A binder for this site on a CBS domain-containing protein from Planctomycetota faced a mixed chemical problem. It had to cover hydrophobic side chains on strands and helices while accommodating acidic groups and the polar backbone of a loop. The starting binder was a nanobody, numbered here sequentially along its chain, as is the target. All structures and binding outcomes below were computed, and none was measured in an experiment.

Target sequence: MKTEVVTVEKGTAVIEAIGKLVKHNFTGLPVVDRENRVVGILSEKDVLALAISMDENPEEAGHKELKVEDFMTKDVVCVEATDSFTALCNCLMKNKFRRVPVVANGKLVGIISRKDIIAEIMNLQG

Starting nanobody: EVQLVESGGGLVQAGGSLRLSCVASGISLRYNTVAWYRQPPGNERDWVATINFHLEYYADSVKGRFTVSRDNAKNTLYLQMNSLEPEDTATYYCWDKDNDIWGQGTLVTVSS

Here is the predicted structure of the unmutated complex.
């Protein structure tokens, strides 16, 4: 299975990033820098925190100036492109996000989800 | 007794194609994480592609041009290399992560 990764770049308006997260119904959207390094994940929880912030500070609701890196989760667990299947499973079991970035030499090369693991298990039957 | 043997390397013109094979003996590749690496002359080995079951990952430099695949019946890993560039010149190695075993390599030379 080939994986195409939907991401946003650091510096992207947070509202635009939320749009991608909602459009693709993701639980987490990876944020990368200009060198394609993973710098964070924007989650549904981060969106809720933004909504609370907007309600508490309505005058600052000029959200077009807010960047994704201001609200994203920065403590990102990644897997290596050469990690074993068992390592991928263990990571997904322990990770609070259902999707984990896959990296090589610090750069994003894919994303792995619990759905992807389930699909691989189904392929073993066949 | 456990070994990986690469083949299919050679001299090819820029823009051409090659298909590399890596045949395993003494182990099964079916459930293992297996990868292709390459070592350009005078440089360190660089990761090229990984296959883990049907999960495929590629280095940015080869994405869209190279395809990794596995034939479990033949216990063989493949690397289909298209649109080859002189920068792809290297010795290509297959690696079984689960057993930490490397092949001896096969040389690919891409001429301009």
């Amino acid at each position: 299975m080939k994986t195409e990764v939907v991401t946003v770049e650091k510096g992207t308006a947070v509202i635009e990033a939320i749009g991608k997260l909602v459009k693709h119904n993701f639980t987490g959207l990876p944020v990368v820098d200009r060198e394609n390094r993973v710098v964070g994940i924007l989650s549904e929880k981060d969106v809720l925190a933004l909504a609370i912030s907007m309600d508490e500070n309505p005058e600052e609701a000029g959200h077009k100036e807010l960047k994704v890196e201001d609200f994203m989760t920065k403590d990102v667990v990644c897997v290596e492109a050469t990690d074993s299947f068992t390592a991928l499973c263990n990571c997904l079991m322990k990770n609070k996000f259902r999707r984990v970035p896959v990296v090589a030499n610090g750069k994003l090369v894919g994303i792995i989800s619990r759905k992807d693991i389930i699909a691989e298990i189904m392929n073993l039957q066949g | 007794e456990v070994q990986l043997v690469e083949s299919g390397g050679g001299l090819v013109q820029a823009g051409g194609s090659l298909r590399l094979s890596c045949v395993a003996s003494g182990i099964s590749l079916r459930y293992n994480t297996v990868a292709w690496y390459r070592q350009p002359p005078g440089n360190e080995r660089d990761w090229v592609a990984t296959i883990n079951f049907h999960l495929e990952y590629y280095a940015d430099s080869v994405k869209g041009r190279f395809t990794v695949s596995r034939d479990n019946a033949k216990n063989t890993l493949y690397l289909q290399m298209n649109s080859l560039e002189p920068e792809d010149t290297a010795t290509y190695y297959c690696w079984d992560k689960d057993n930490d075993i490397w092949g001896q390599g096969t040389l690919v030379t891409v001429s301009s």

Every swap was made in the nanobody and judged against the running best, initially the starting sequence.

## Design 1: H54S

In CDR2, H54 hydrogen-bonded to target E120 through both backbone and side chain, and packed against E120 and N123. As a variant of the running best, H54S was predicted to be a stronger binder, and it was carried forward. Serine gave up the packing but kept both hydrogen bonds, suggesting that a small hydroxyl served the carboxylate well without the bulk of a ring.

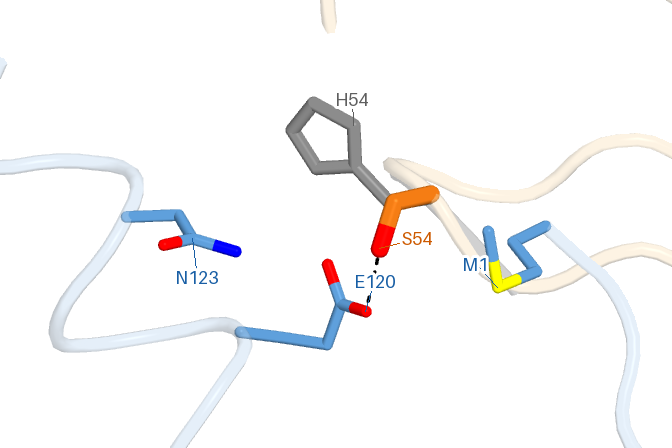
H54S near target M1, E120 and N123, with the old side chain gray, the new one orange and target residues blue. These views use one predicted model apiece and draw its polar contacts as dashes; the discussion ignores those that don't recur across predictions.

## Design 2: T33S

T33, in CDR1, packed against T82 in the target loop. The T33S variant was a far worse predicted binder than the running best. No reliable bound pose emerged. Serine lacks only threonine's methyl group, which may have supported the fit against the loop.

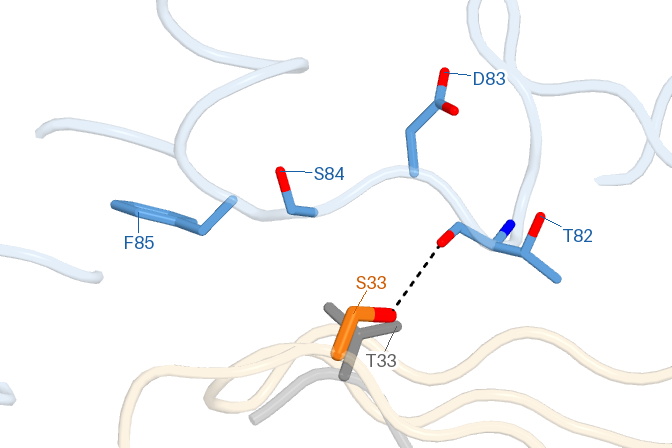
T33S beside target T82, D83, S84 and F85.

## Design 3: E56W

E56, in CDR2, only grazed target M1. With E56W, binding was expected to fall sharply relative to the running best. The complex could not be modelled with confidence. The slight original contact did not explain this, although a large indole may have been hard to accommodate.

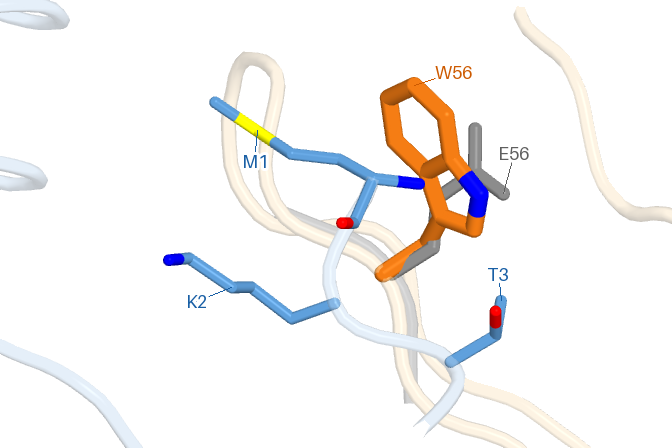
E56W near target M1, K2 and T3.

## Design 4: Y58D

Y58, in CDR2, lay against target K2. The Y58D variant was predicted to be a weaker binder than the running best. Yet aspartate formed a salt bridge with K2, and binder S54 and E56 gained hydrogen bonds to the backbone of target M1. Exposed polar groups must compete with water, so these gains may not have repaid the loss of the ring.

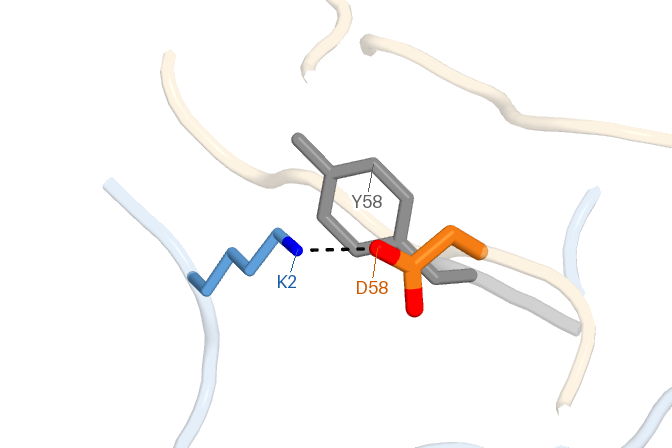
Y58D beside target K2.

## Design 5: S54G/L55Y/Y58W

S54 hydrogen-bonded to target E120, L55 packed against I112 and E120, and Y58 rested on K2. In the prediction, S54G/L55Y/Y58W bound far worse than the running best. It had no dependable pose. A hydroxyl was removed and two side chains enlarged at once, so no single swap could be blamed.

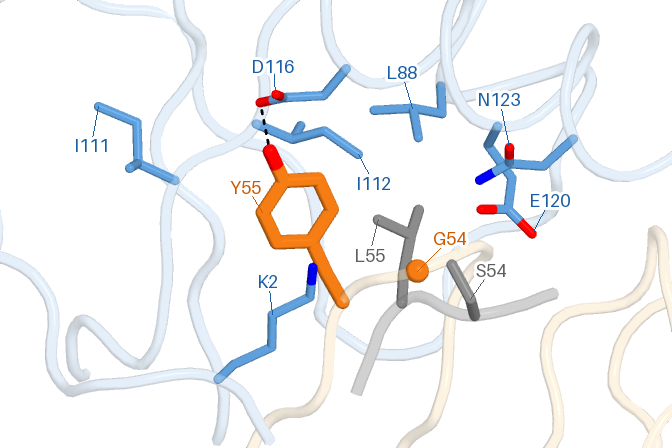
L55Y and S54G, with target residues including I112, D116 and E120.

## Design 6: N52H

N52, in CDR2, hydrogen-bonded to the backbone of target D83 and packed against F85. With N52H, predicted binding dropped far below that of the running best. Histidine kept the bond but leaned on L88 instead of F85. Binder L55 gained a backbone hydrogen bond to E120, while Y57 lost contact with A81. The larger ring probably shifted CDR2 out of register.

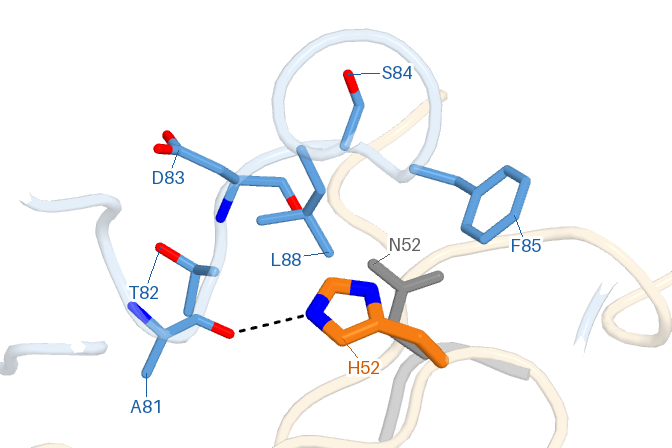
N52H beside target A81 through F85, and L88.

## Design 7: A35T/L55F/Y58N

A35, in CDR1, brushed target T82, while L55 contacted I112 and E120, and Y58 contacted K2. The A35T/L55F/Y58N variant was modelled as a much weaker binder than the running best. No convincing pose was found. As in design 5, a ring had replaced L55, but the accompanying swaps left the cause open.

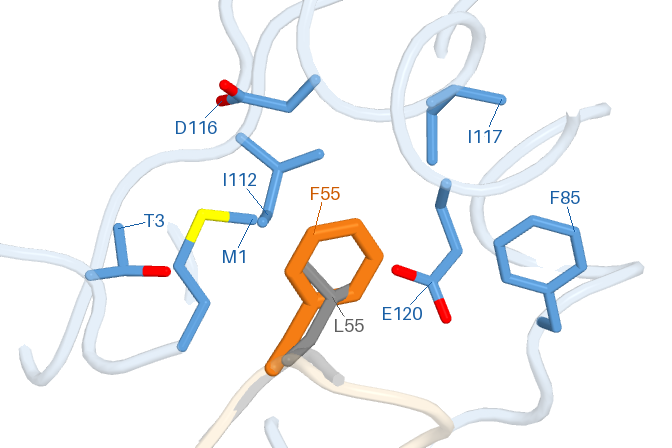
L55F among target residues including F85, I112 and E120.

## Design 8: S54H/E56T/Y57F

S54 bonded to target E120, E56 skimmed M1, and Y57 in CDR2 covered A81, V102 and G110. The S54H/E56T/Y57F variant was predicted to be about as good a binder as the running best, which stayed in place. Histidine kept the E120 bonds and added packing, T56 made no lasting contact, and F57 retained A81 and V102. Binder L55 also reached F85. Since serine had outperformed histidine in design 1, another swap may have offset its removal.

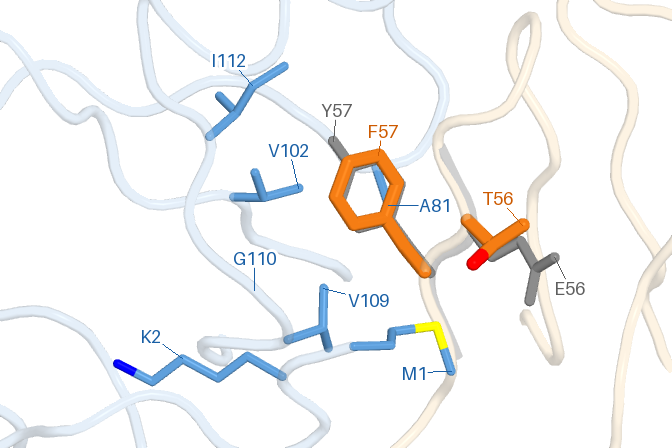
Y57F and E56T, with target residues including M1, A81 and V102.

## Design 9: N52M/S54Y/W95S

N52 engaged target D83 and F85, S54 bonded to E120, and W95 in CDR3 packed against T82. With N52M/S54Y/W95S, binding was expected to decrease relative to the running best.

M52 packed against A81, D83, L88 and I112. Y54 lay against M1, D116 and E120 and formed a backbone hydrogen bond with M1, while S95 had no stable contact. Binder T33 and W47 gained contacts, but L55 lost E120 and Y57 lost A81. The new packing apparently did not make up for the lost interactions, including the hydrogen bonds to D83 and E120.

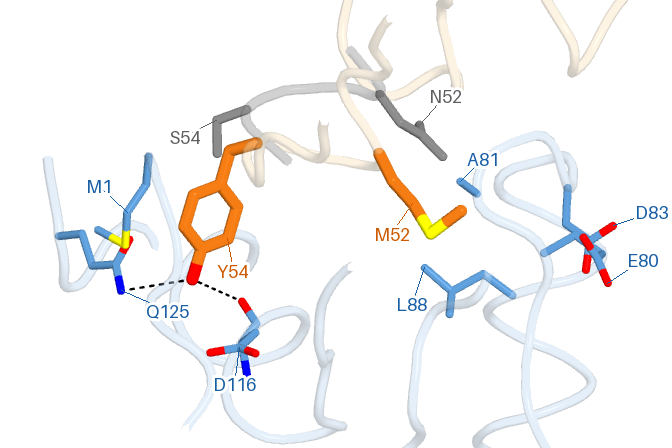
N52M and S54Y, with target residues including M1, A81, D83, L88 and D116.

## Design 10: L55Y

L55 sat against target I112 and E120. On its own, L55Y was predicted to give a far weaker binder than the running best. No trustworthy pose remained. This swap could therefore have accounted for the result of design 5, probably because a long, rigid ring fitted poorly where leucine had packed.

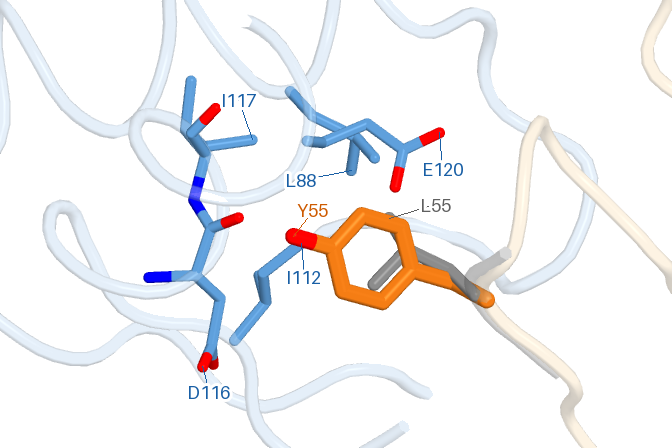
L55Y among target L88, I112, D116, I117 and E120.

## Design 11: Y57T

Y57 covered the patch formed by target A81, V102 and G110. The Y57T variant was computed to bind far worse than the running best. Its placement on the target was uncertain. Threonine was probably too short and polar to cover this hydrophobic surface.

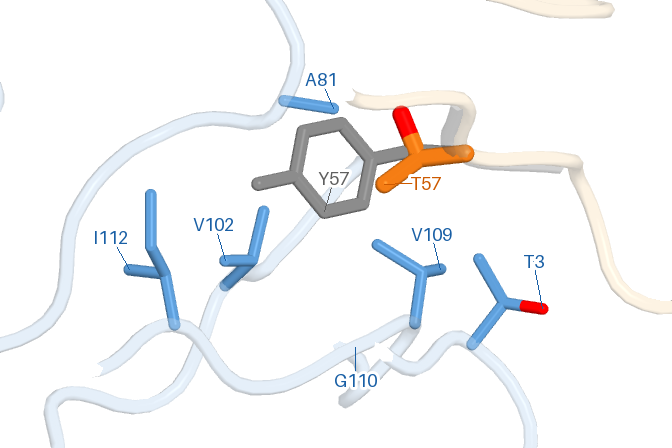
Y57T near target residues including A81, V102 and G110.

## Design 12: Y57I

Isoleucine next replaced Y57, the ring over target A81, V102 and G110. With Y57I, expected binding fell well below that of the running best. Again there was no reliable pose. Hydrophobicity alone seemed insufficient, as a branched chain lacks a ring's reach and flat face.

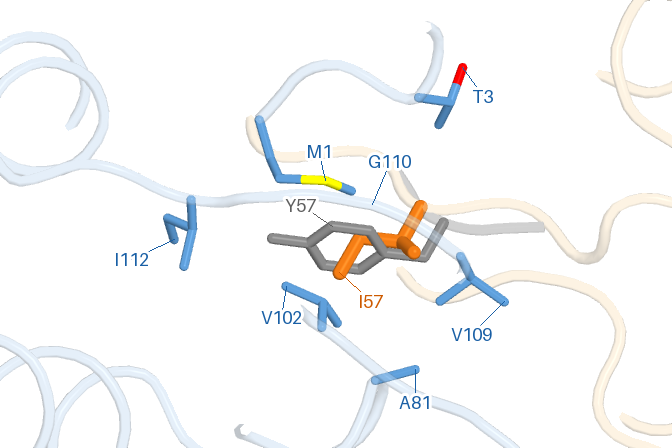
Y57I near target residues including A81, V102 and G110.

## Design 13: Y57F

This swap removed only the hydroxyl from Y57, which contacted target A81, V102 and G110. The Y57F variant was predicted to be a stronger binder than the running best, and it was carried forward alongside H54S. Phenylalanine kept A81 and V102 but no longer reached G110. The ring apparently did the useful work, and the hydroxyl may have been costly to bury without a partner.

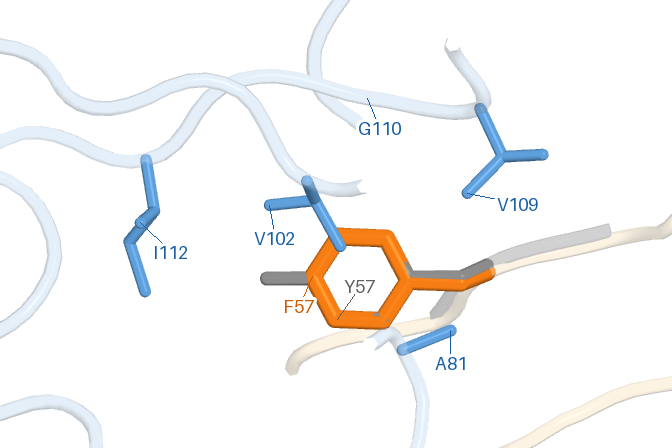
Y57F beside target A81, V102, V109, G110 and I112.

## Design 14: Y31L/F53R/Y58F

Y31 in CDR1 packed against target L124, F53 in CDR2 contacted F85, E120 and L124, and Y58 now only grazed V109. The Y31L/F53R/Y58F variant was a better predicted binder than the running best, and all three swaps were kept.

L31 scarcely met L124, R53 packed only against F85, and F58 rested on M1. The reduced packing on L124 offered no clear explanation. Arginine's charge may have suited the acidic surroundings, though no salt bridge appeared, or F58 may have suited methionine. None of the swaps was tested alone.

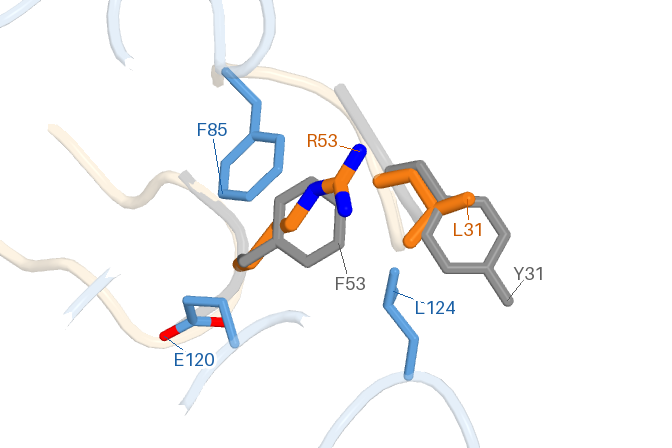
F53R and Y31L near target F85, E120 and L124.

## Design 15: N52D

N52 still bonded to the backbone of target D83 and packed against F85. With N52D, binding was expected to decrease relative to the running best. Aspartate bonded to the F85 backbone instead, and binder T33 lost its hydrogen bond to the D83 backbone. New packing by binder L55 and K97 did not compensate. Aspartate lacks asparagine's donor group and brought negative charge near D83, either of which could have hurt.

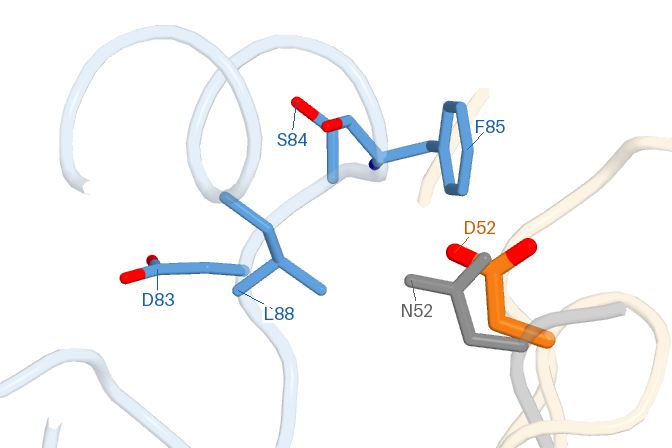
N52D beside target D83, S84, F85 and L88.

## Design 16: E56I

E56 now made only glancing contact with target K2. The E56I variant was predicted to be about as effective a binder as the running best, and it was not adopted. Isoleucine just brushed M1, which binder L55 and F57 also came to touch. This peripheral position seemed to contribute little, although it had not tolerated tryptophan.

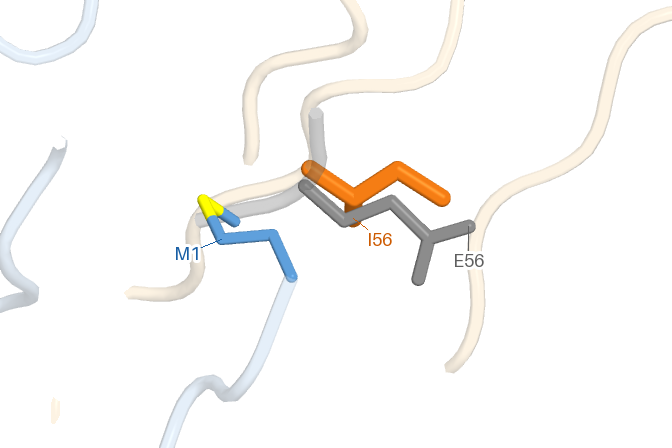
E56I beside target M1.

## Design 17: L31Y/L55R/D98Y

L31 lightly touched target L124, L55 packed against I112 and E120, and D98 in CDR3 grazed S84. The L31Y/L55R/D98Y variant was predicted to bind far worse than the running best. It yielded no credible pose. Placing a charge against hydrophobic I112 was a plausible cause, even with E120 nearby, but L55R was not isolated.

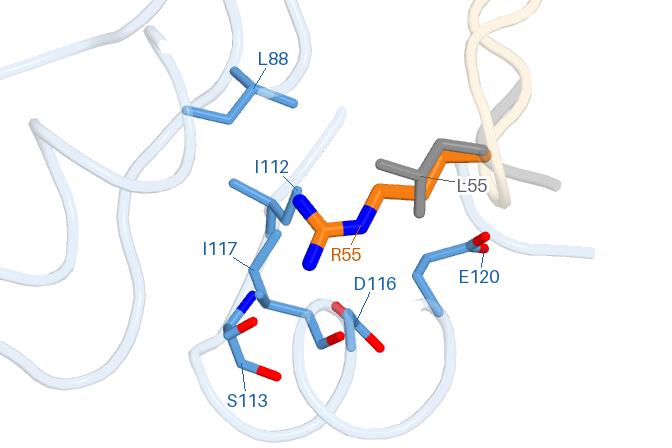
L55R, laid onto the earlier design's pose, near target residues including I112, D116 and E120.

## The resulting nanobody

The best overall was design 14, carrying Y31L/F53R/H54S/Y57F/Y58F. It was predicted to bind far better than the starting nanobody, with moderate confidence in the modelled interface.

Final sequence: EVQLVESGGGLVQAGGSLRLSCVASGISLRLNTVAWYRQPPGNERDWVATINRSLEFFADSVKGRFTVSRDNAKNTLYLQMNSLEPEDTATYYCWDKDNDIWGQGTLVTVSS

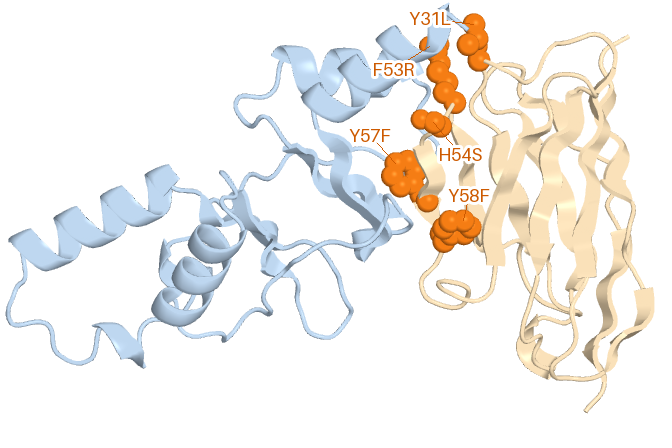
The final complex, with the target pale blue, the binder pale orange and side chains that differ from the start as orange spheres.

## What the predictions favored

The target loop from A81 to D83 called for close packing and backbone hydrogen bonds, supplied by binder T33, T50, N52, W95 and K97. The predictions favored threonine over serine at 33, and a neutral amide over histidine or aspartate at 52. In the framework, W47 covered target A81, A104 and V109, while D60 bonded to N36 and K63 to the V109 backbone, though none of these three was varied.

CDR2 needed a small hydrogen-bonding side chain at 54 for target E120, leucine at 55 against I112, and an aromatic ring at 57, preferably phenylalanine, over A81 and V102. L31, R53 and F58 were supported only as a group. The predictions argued against larger residues at 55, tryptophan at 56, loss of the ring at 57, and trading the ring at 58 for a salt bridge.